The starting design was a nanobody (VHH) of 125 residues, modelled against a transcriptional regulator from Methanocella, or possibly one domain of it.

Target sequence: MAEATVEELAGYVSGSVKRKQIVDVLNKNGSETFEALGKLTRTPRNMLEKVLKDMLEKGVIKKQNDAYALTENGVAVVNVLHSMR

Starting nanobody: QVQLVESGGGLVQAGGSLRLSCAASGRTYIIITVGWFRQAPGKEREFVAAITTARGRTYYADSVKGRFTISRDNAKNTVYLQMNSLKPEDTAVYYCAATSKLGGDVRDPSTYSYWGQGTQVTVSS

Here is the predicted structure of the unmutated complex.
């Protein structure tokens, strides 16, 4: 876990349409509430809860108050994914 | 694979300034932290400064705070170390290092996977 690399985390994100969509929204908008993420990514509540929980555990996103945002690691992932296009 | 090339070392009088550059090439998009280390003869390699690529967060050894400034030019994949108020004890080979590791200690040389060849800085009294 402590030896994970940004390219490994980028693979985790890009391996899921929803994880990629969430990262893209947060990169563009900075932070979003759970309800806003659901609307912006068209993700049902139950699915969104599971995806966000996993992304929090992986350290891609953080929760501050009632909103989600990219961690520094999450921003680094965006840089990797952008360069791969 | 990432390659790092340092430049800007040289001979300077105490109280003077130098600016070191670290140019990265190759798979530069995987770099999340760039660090500067230095090693004087007979001593262990010592952390000097580091900067993160995502948000530009900076770290300094206590011995250089207020005198050295690390910065990054994202467009050129180049990190700089501005060294002011130089002292004879700053004399060393300065190494640039880079890592893609997420959880490593930026002050620990073992965190860094890619190393430059080093550039000599000599501060005369």
């Amino acid at each position: 876990m402590a030896e994970a690399t940004v390219e490994e985390l980028a693979g985790y994100v890009s391996g899921s349409v929803k994880r990629k969509q969430i990262v893209d929204v947060l990169n563009k908008n900075g932070s979003e509430t759970f309800e806003a993420l659901g609307k912006l990514t068209r993700t049902p509540r139950n699915m969104l809860e599971k995806v966000l929980k996993d992304m929090l555990e992986k350290g891609v996103i953080k929760k501050q108050n009632d909103a989600y945002a990219l961690t520094e690691n999450g921003v680094a992932v965006v840089n990797v994914l952008h360069s791969m296009r | 694979q990432v390659q790092l090339v340092e430049s800007g070392g040289g001979l300077v009088q105490a109280g003077g300034s130098l600016r070191l550059s670290c140019a990265a090439s190759g798979r530069t998009y995987i770099i999340i932290t760039v660090g500067w280390f230095r090693q004087a003869p007979g001593k262990e390699r010592e952390f000097v400064a580091a900067i993160t690529t995502a948000r530009g967060r900076t770290y300094y050894a206590d011995s250089v705070k207020g005198r050295f400034t690390i910065s990054r030019d994202n467009a050129k994949n180049t990190v700089y170390l501005q060294m002011n108020s130089l002292k004879p004890e700053d004399t060393a080979v300065y190494y640039c290092a880079a890592t893609s590791k997420l959880g490593g200690d930026v002050r620990d040389p073992s965190t860094y996977s890619y190393w430059g060849q080093g550039t000599q800085v000599t501060v005369s009294s």

Residues are numbered sequentially along each chain, not by an antibody scheme. All structures and binding outcomes here were computed, with no affinity measurements behind them.

The nanobody sat across the target's N-terminal segment and a helix near its C-terminus. In CDR1, Y29 rested on target V80 and S83, I30 on E7, and I32 on V6. CDR2 gathered around target E72, with T52 and R55 hydrogen bonding to it and A54 lying against it, V75 and A76. In CDR3, S100 and L102 paired their backbones with target V6 and A4. Each mutant was built on and compared with the best design so far, called the working design.

## Mutant 1: I32W and S100Q

Combining I32W in CDR1 with S100Q in CDR3 was predicted to be strongly deleterious. I32 had packed against target V6, while S100 hydrogen bonded to the V6 backbone and to E7. The mutant could not be placed reliably. Two larger side chains may have crowded V6, and the starting design was kept.

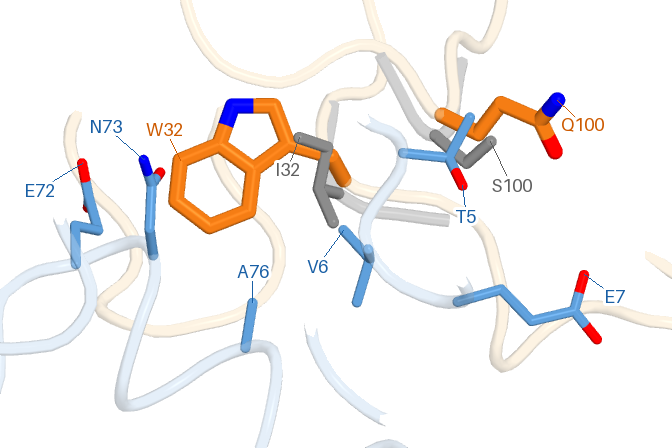
S100Q and I32W near target V6, E7 and A76, with old side chains in gray, new ones in orange and target residues in blue. Here and below, any dashes link polar atoms that lie close in one sampled model; the description keeps to bonds found in a majority of the models.

## Mutant 2: L102V and G103N

With L102V and G103N in CDR3, the nanobody was more likely to bind, by the model. V102 preserved leucine's backbone pairing with target A4 and its packing on A4, T5, V6, L9 and N73, and added a backbone hydrogen bond to N73. N103 only grazed the target. The shorter valine may have let the loop settle closer, though neither mutation was tested alone. This became the working design.

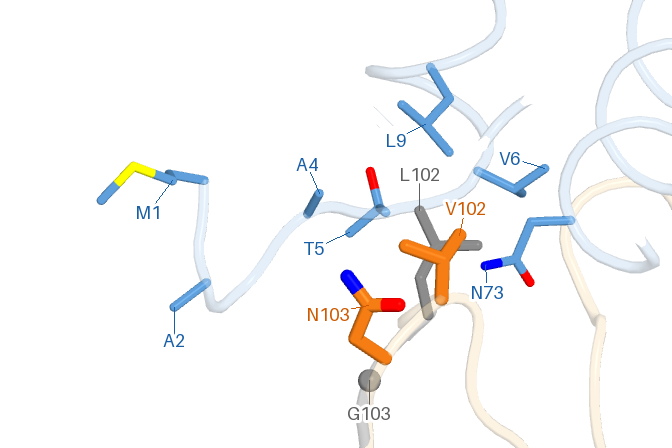
L102V and G103N among target A4, V6, L9 and N73.

## Mutant 3: I30G and S100D

The pair I30G and S100D was predicted to be deleterious and was discarded. Glycine gave up I30's packing on target E7. D100 still paired with the V6 backbone but lost the hydrogen bond to E7, and placed an acid near that glutamate, a plausible source of repulsion. Binder R27 and Y29 picked up interactions with E7, apparently without compensating.

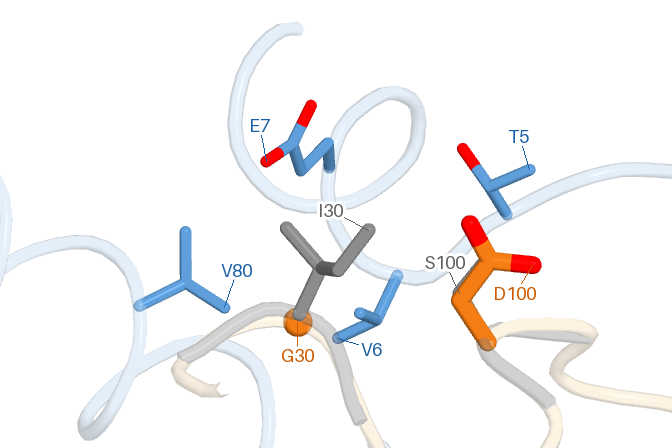
S100D and I30G beside target T5, V6, E7 and V80.

## Mutant 4: I32V and P109L

I32V in CDR1 and P109L in CDR3 were together predicted to be beneficial, and both were carried forward. Valine kept the contact with target V6 but no longer reached A76, and binder K101 came to rest on target E3. Position 109 had no consistent contact either way. The smaller residue at 32 may have fitted better, although an indirect effect of L109 remained possible.

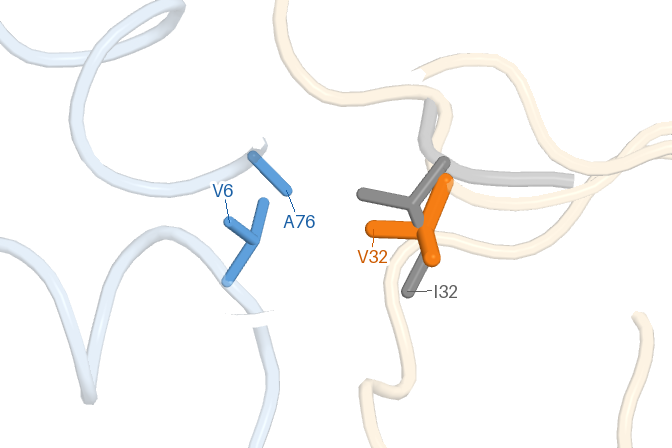
I32V next to target V6 and A76.

## Mutant 5: Y29F and N103T

Introducing Y29F and N103T left predicted binding essentially unchanged, and the working design stayed. F29 lay against target V80 as well as S83, suggesting that the tyrosine hydroxyl was dispensable. N103, which in the working design hydrogen bonded to target N73, gave way to a threonine that touched M1.

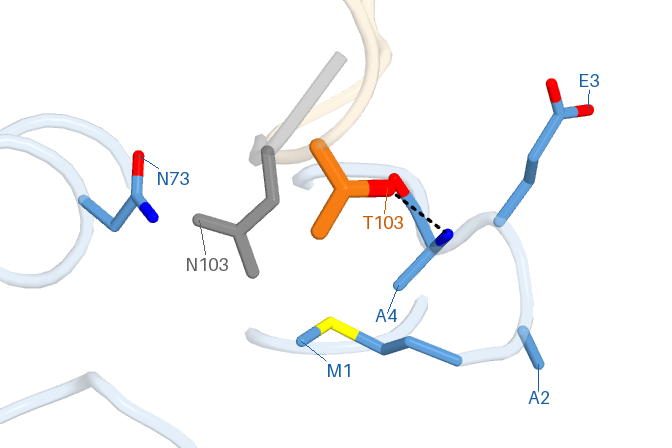
N103T with target M1, A4 and N73.

## Mutant 6: K101L and N103T

The CDR3 mutations K101L and N103T were predicted to be neutral and were not adopted. Leucine retained lysine's packing on target E3 and extended it to T5, so a positive charge seemed unnecessary there. T103 exchanged the hydrogen bond to N73 for one to the backbone of target A4.

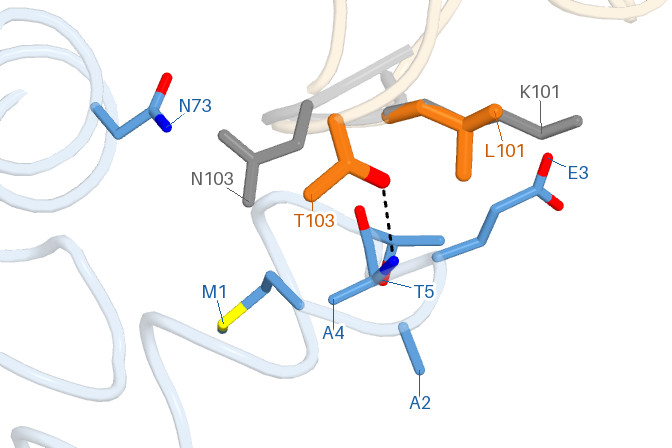
K101L and N103T along target E3, A4, T5 and N73.

## Mutant 7: R27N and A54G

R27N in CDR1 with A54G in CDR2 made the nanobody far less likely to bind, by the model, and was dropped. Asparagine lost the salt bridge that R27 had formed with target E7. Glycine removed the methyl group that had nestled against E72, V75 and A76. That probably left a gap against the helix and loosened CDR2, but the two losses could not be separated here.

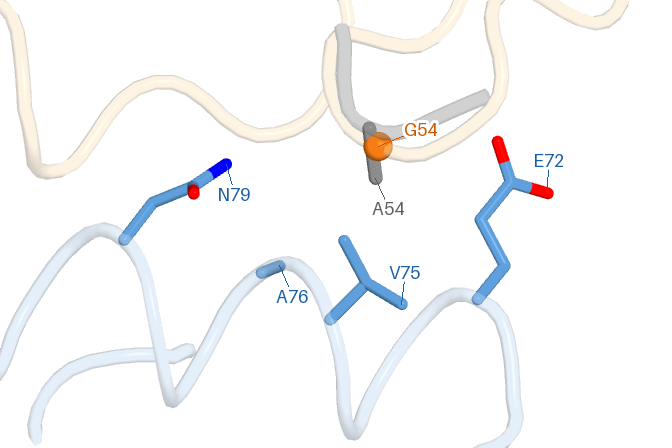
A54G facing target E72, V75 and A76.

## Mutant 8: V32I and R57K

Reverting position 32 through V32I, alongside R57K in CDR2, was predicted to be deleterious. Isoleucine regained target A76, yet binder V102 lost its contact with L9. Both residues at 57 merely brushed target E72. The result echoed mutant 4, hinting that isoleucine's extra carbon nudged CDR3 out of place. V32 and R57 were retained.

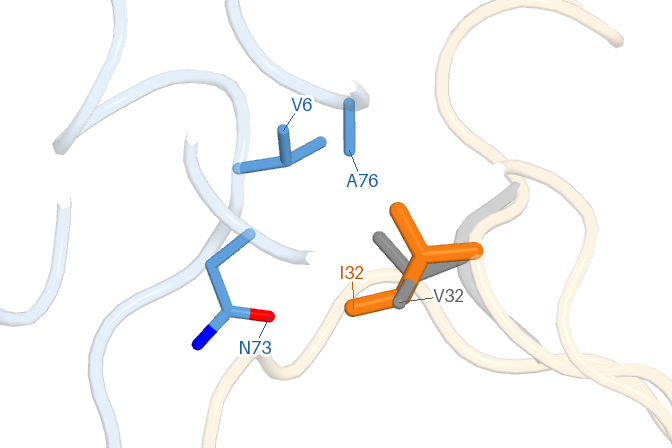
V32I near target V6, N73 and A76.

## Mutant 9: V32D and K101F

For V32D with K101F, the prediction was strongly deleterious. The nanobody moved to a different pose, in which D32 formed a salt bridge with target R85 and a hydrogen bond to H82, and F101 packed on D24 and K28. Burying a carboxylate against hydrophobic V6 would be costly, which may explain the move. Neither mutation was kept.

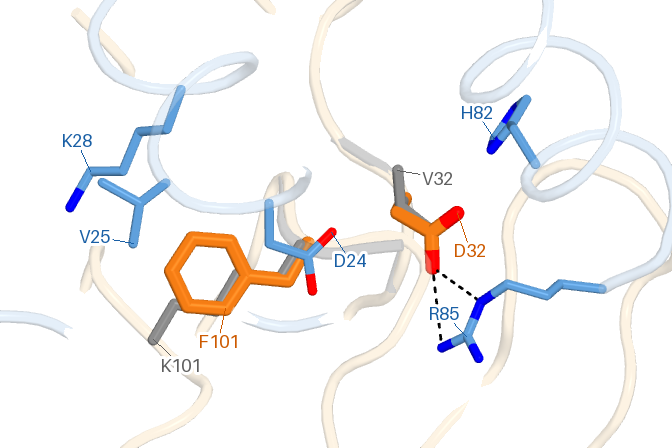
K101F and V32D near target D24, K28, H82 and R85, with the earlier binder overlaid on the mutant's pose.

## Mutant 10: R27I and S100G

R27I and S100G proved neutral in the model, so the working design stood. Both the salt bridge and the hydrogen bond to target E7 disappeared, while G100 maintained the backbone pairing with V6. Those polar links thus appeared expendable, which pointed to A54G as the likelier cause of the decline in mutant 7.

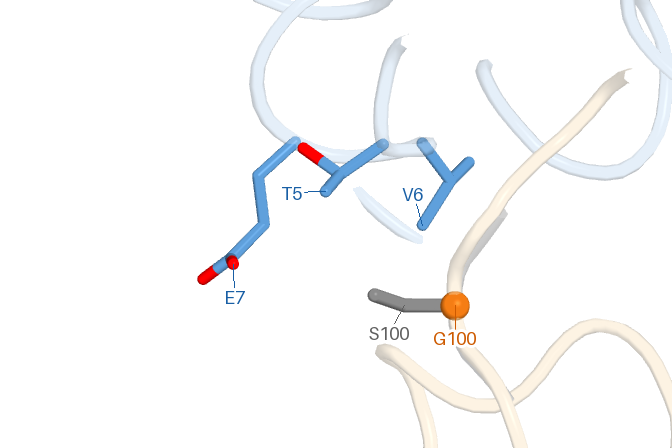
S100G alongside target T5, V6 and E7.

## Mutant 11: R55N and N103Q

A nanobody carrying R55N and N103Q was much less likely to bind, by the model, and was set aside. R55 had hydrogen bonded to the backbone of target L70 and, through its own backbone, to E72. Asparagine kept only packing on E72, although it removed a positive charge near target K62. Q103 lost the bond to N73. Since threonine had been tolerated without that bond, the reduced contact at 55 was the more probable cause.

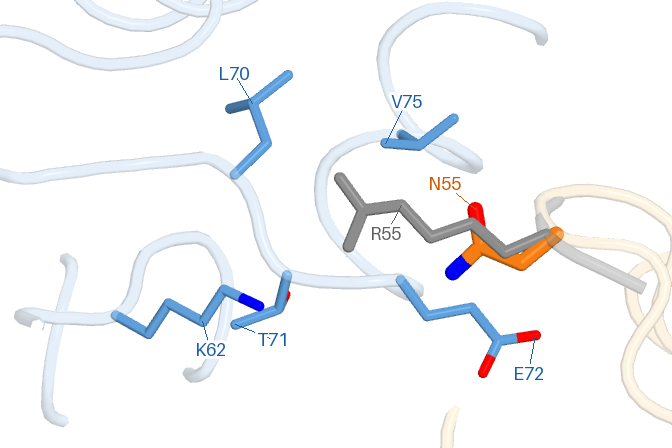
R55N near target K62, L70 and E72.

## Mutant 12: T52L and S100T

Little predicted change followed from T52L and S100T, and neither was taken forward. L52 still packed on target E72 without threonine's hydrogen bond. T100 held the backbone pairing with V6 but not the bond to E7. Again, individual side-chain hydrogen bonds seemed to matter little while the surrounding fit survived.

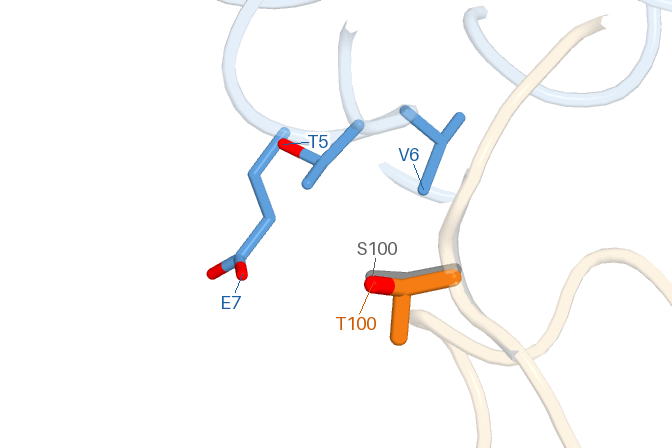
S100T beside target T5, V6 and E7.

## Mutant 13: T52S, G56I and S100L

The triple mutation T52S, G56I and S100L was predicted to be highly deleterious and was abandoned. No dependable pose emerged, so new contacts could not be assessed. G56 had lain at the edge of target E72, and a branched residue may have distorted that CDR2 turn while leucine crowded position 100.

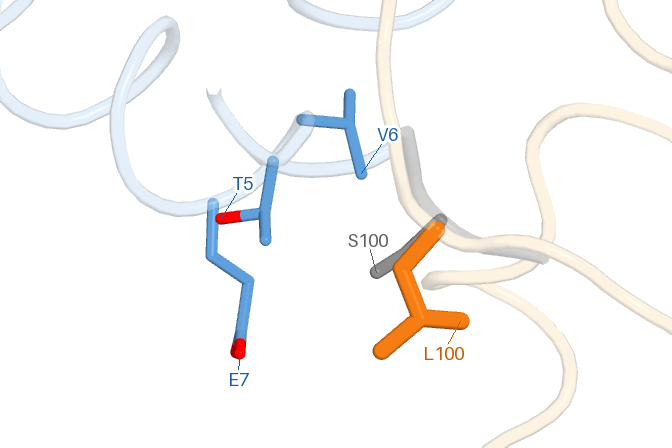
S100L with target T5, V6 and E7.

## Mutant 14: Y29R and S100L

Pairing Y29R with S100L lowered the modelled likelihood of binding, and the working design was unchanged. R29 touched target S83 as tyrosine had. L100 kept the backbone pairing with V6, gained packing on T5 and lost the bond to E7. Because glycine and threonine had also lost that bond without evident cost, leucine's bulk or the missing ring at 29 seemed likelier explanations.

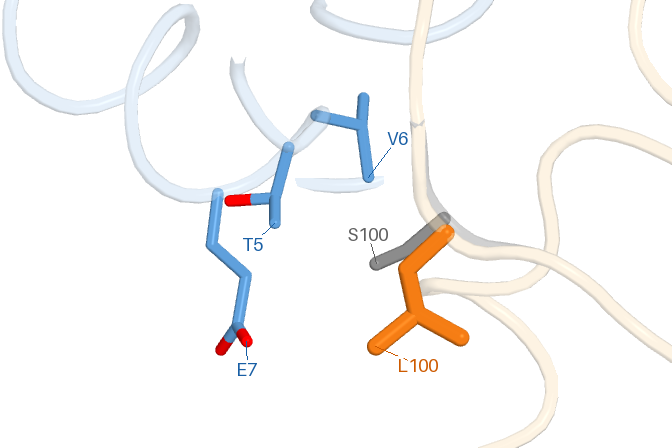
S100L against target T5, V6 and E7.

## Mutant 15: R55F, G104R and D108E

R55F in CDR2, with G104R and D108E in CDR3, was predicted to be beneficial, and all three entered the working design. F55 spread over target T71, E72 and V75 and kept the backbone hydrogen bond to E72. The bond to L70 went, as did the like-charge approach to K62. R104 only skimmed A2 and E108 made no lasting contact, so the ring's packing was the most plausible, though unisolated, source of the gain.

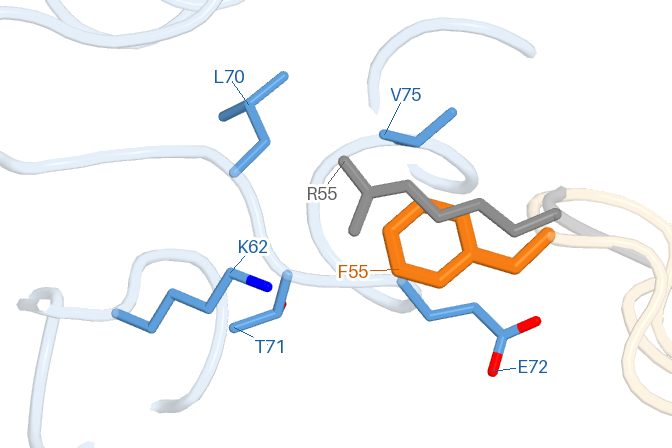
R55F with target K62, T71, E72 and V75.

## Mutant 16: F55L, K101R and V102G

Together, F55L, K101R and V102G were predicted to be severely deleterious, with no trustworthy pose, and were rejected. K101 had made only slight contact. Glycine, however, removed the side chain that sat among target A4, V6, L9 and N73, and leucine replaced the broad ring at 55. Both packing sites were probably weakened at once.

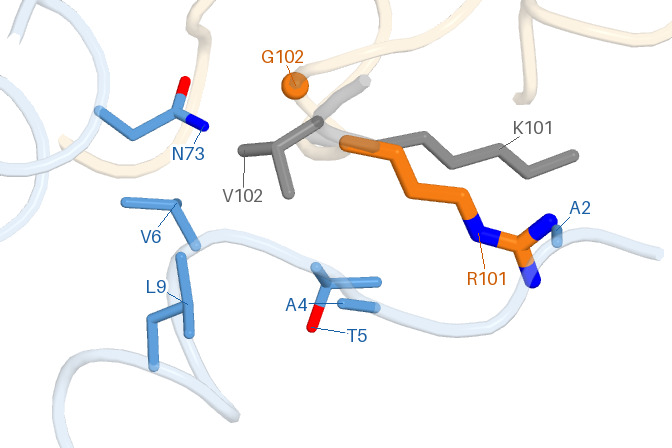
V102G and K101R near target A4, V6, L9 and N73, with the mutant overlaid on the earlier design's pose.

## Mutant 17: T52H, F55H and S100H

With T52H, F55H and S100H, binding became far less likely by the model, and the working design was retained. H52 hardly reached target E72, and H55 packed on E72 alone, losing T71, V75 and the backbone hydrogen bond. H100 preserved serine's hydrogen bonds and added packing on T5 and E7. The weakened CDR2 contacts offered the clearest explanation, although crowding at 100 may have contributed.

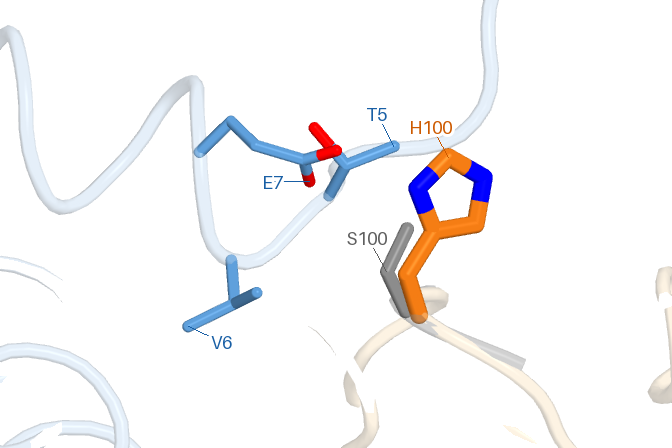
S100H next to target T5, V6 and E7.

## The resulting design

The best design overall was mutant 15, which carried I32V, R55F, L102V, G103N, G104R, D108E and P109L. It was predicted to be far more likely to bind than the starting nanobody, and its interface was modelled with confidence.

Final nanobody: QVQLVESGGGLVQAGGSLRLSCAASGRTYIIVTVGWFRQAPGKEREFVAAITTAFGRTYYADSVKGRFTISRDNAKNTVYLQMNSLKPEDTAVYYCAATSKVNRDVRELSTYSYWGQGTQVTVSS

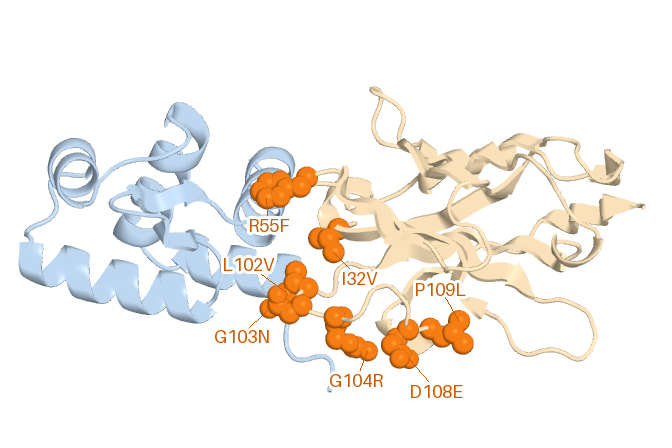
The whole final complex, with the target in pale blue, the binder in pale orange and side chains that differ from the start as orange spheres.

The predictions favored a close fit at two sites. At the target's N-terminal segment, binder positions 100 and 102 paired their backbones with V6 and A4. Position 100 suited a small, uncharged residue (serine, glycine or threonine), while valine suited both 102, against V6, L9 and N73, and 32, against V6. On the helix around target E72 and V75, the predictions favored alanine at 54 and phenylalanine at 55, supported by packing from 52 and a salt bridge from R57 to E72. An aromatic residue at 29 covered V80 and S83, and I30 covered E7. Positions 27, 101 and 103 appeared more permissive.

Because mutations always came in groups, the warnings are inferences. The predictions disfavored bulk or negative charge at 32 and 100, glycine at the packing positions 30, 54 and 102, and smaller polar residues at 55. Overall, they favored preserved backbone pairing and snug hydrophobic packing over any single side-chain hydrogen bond.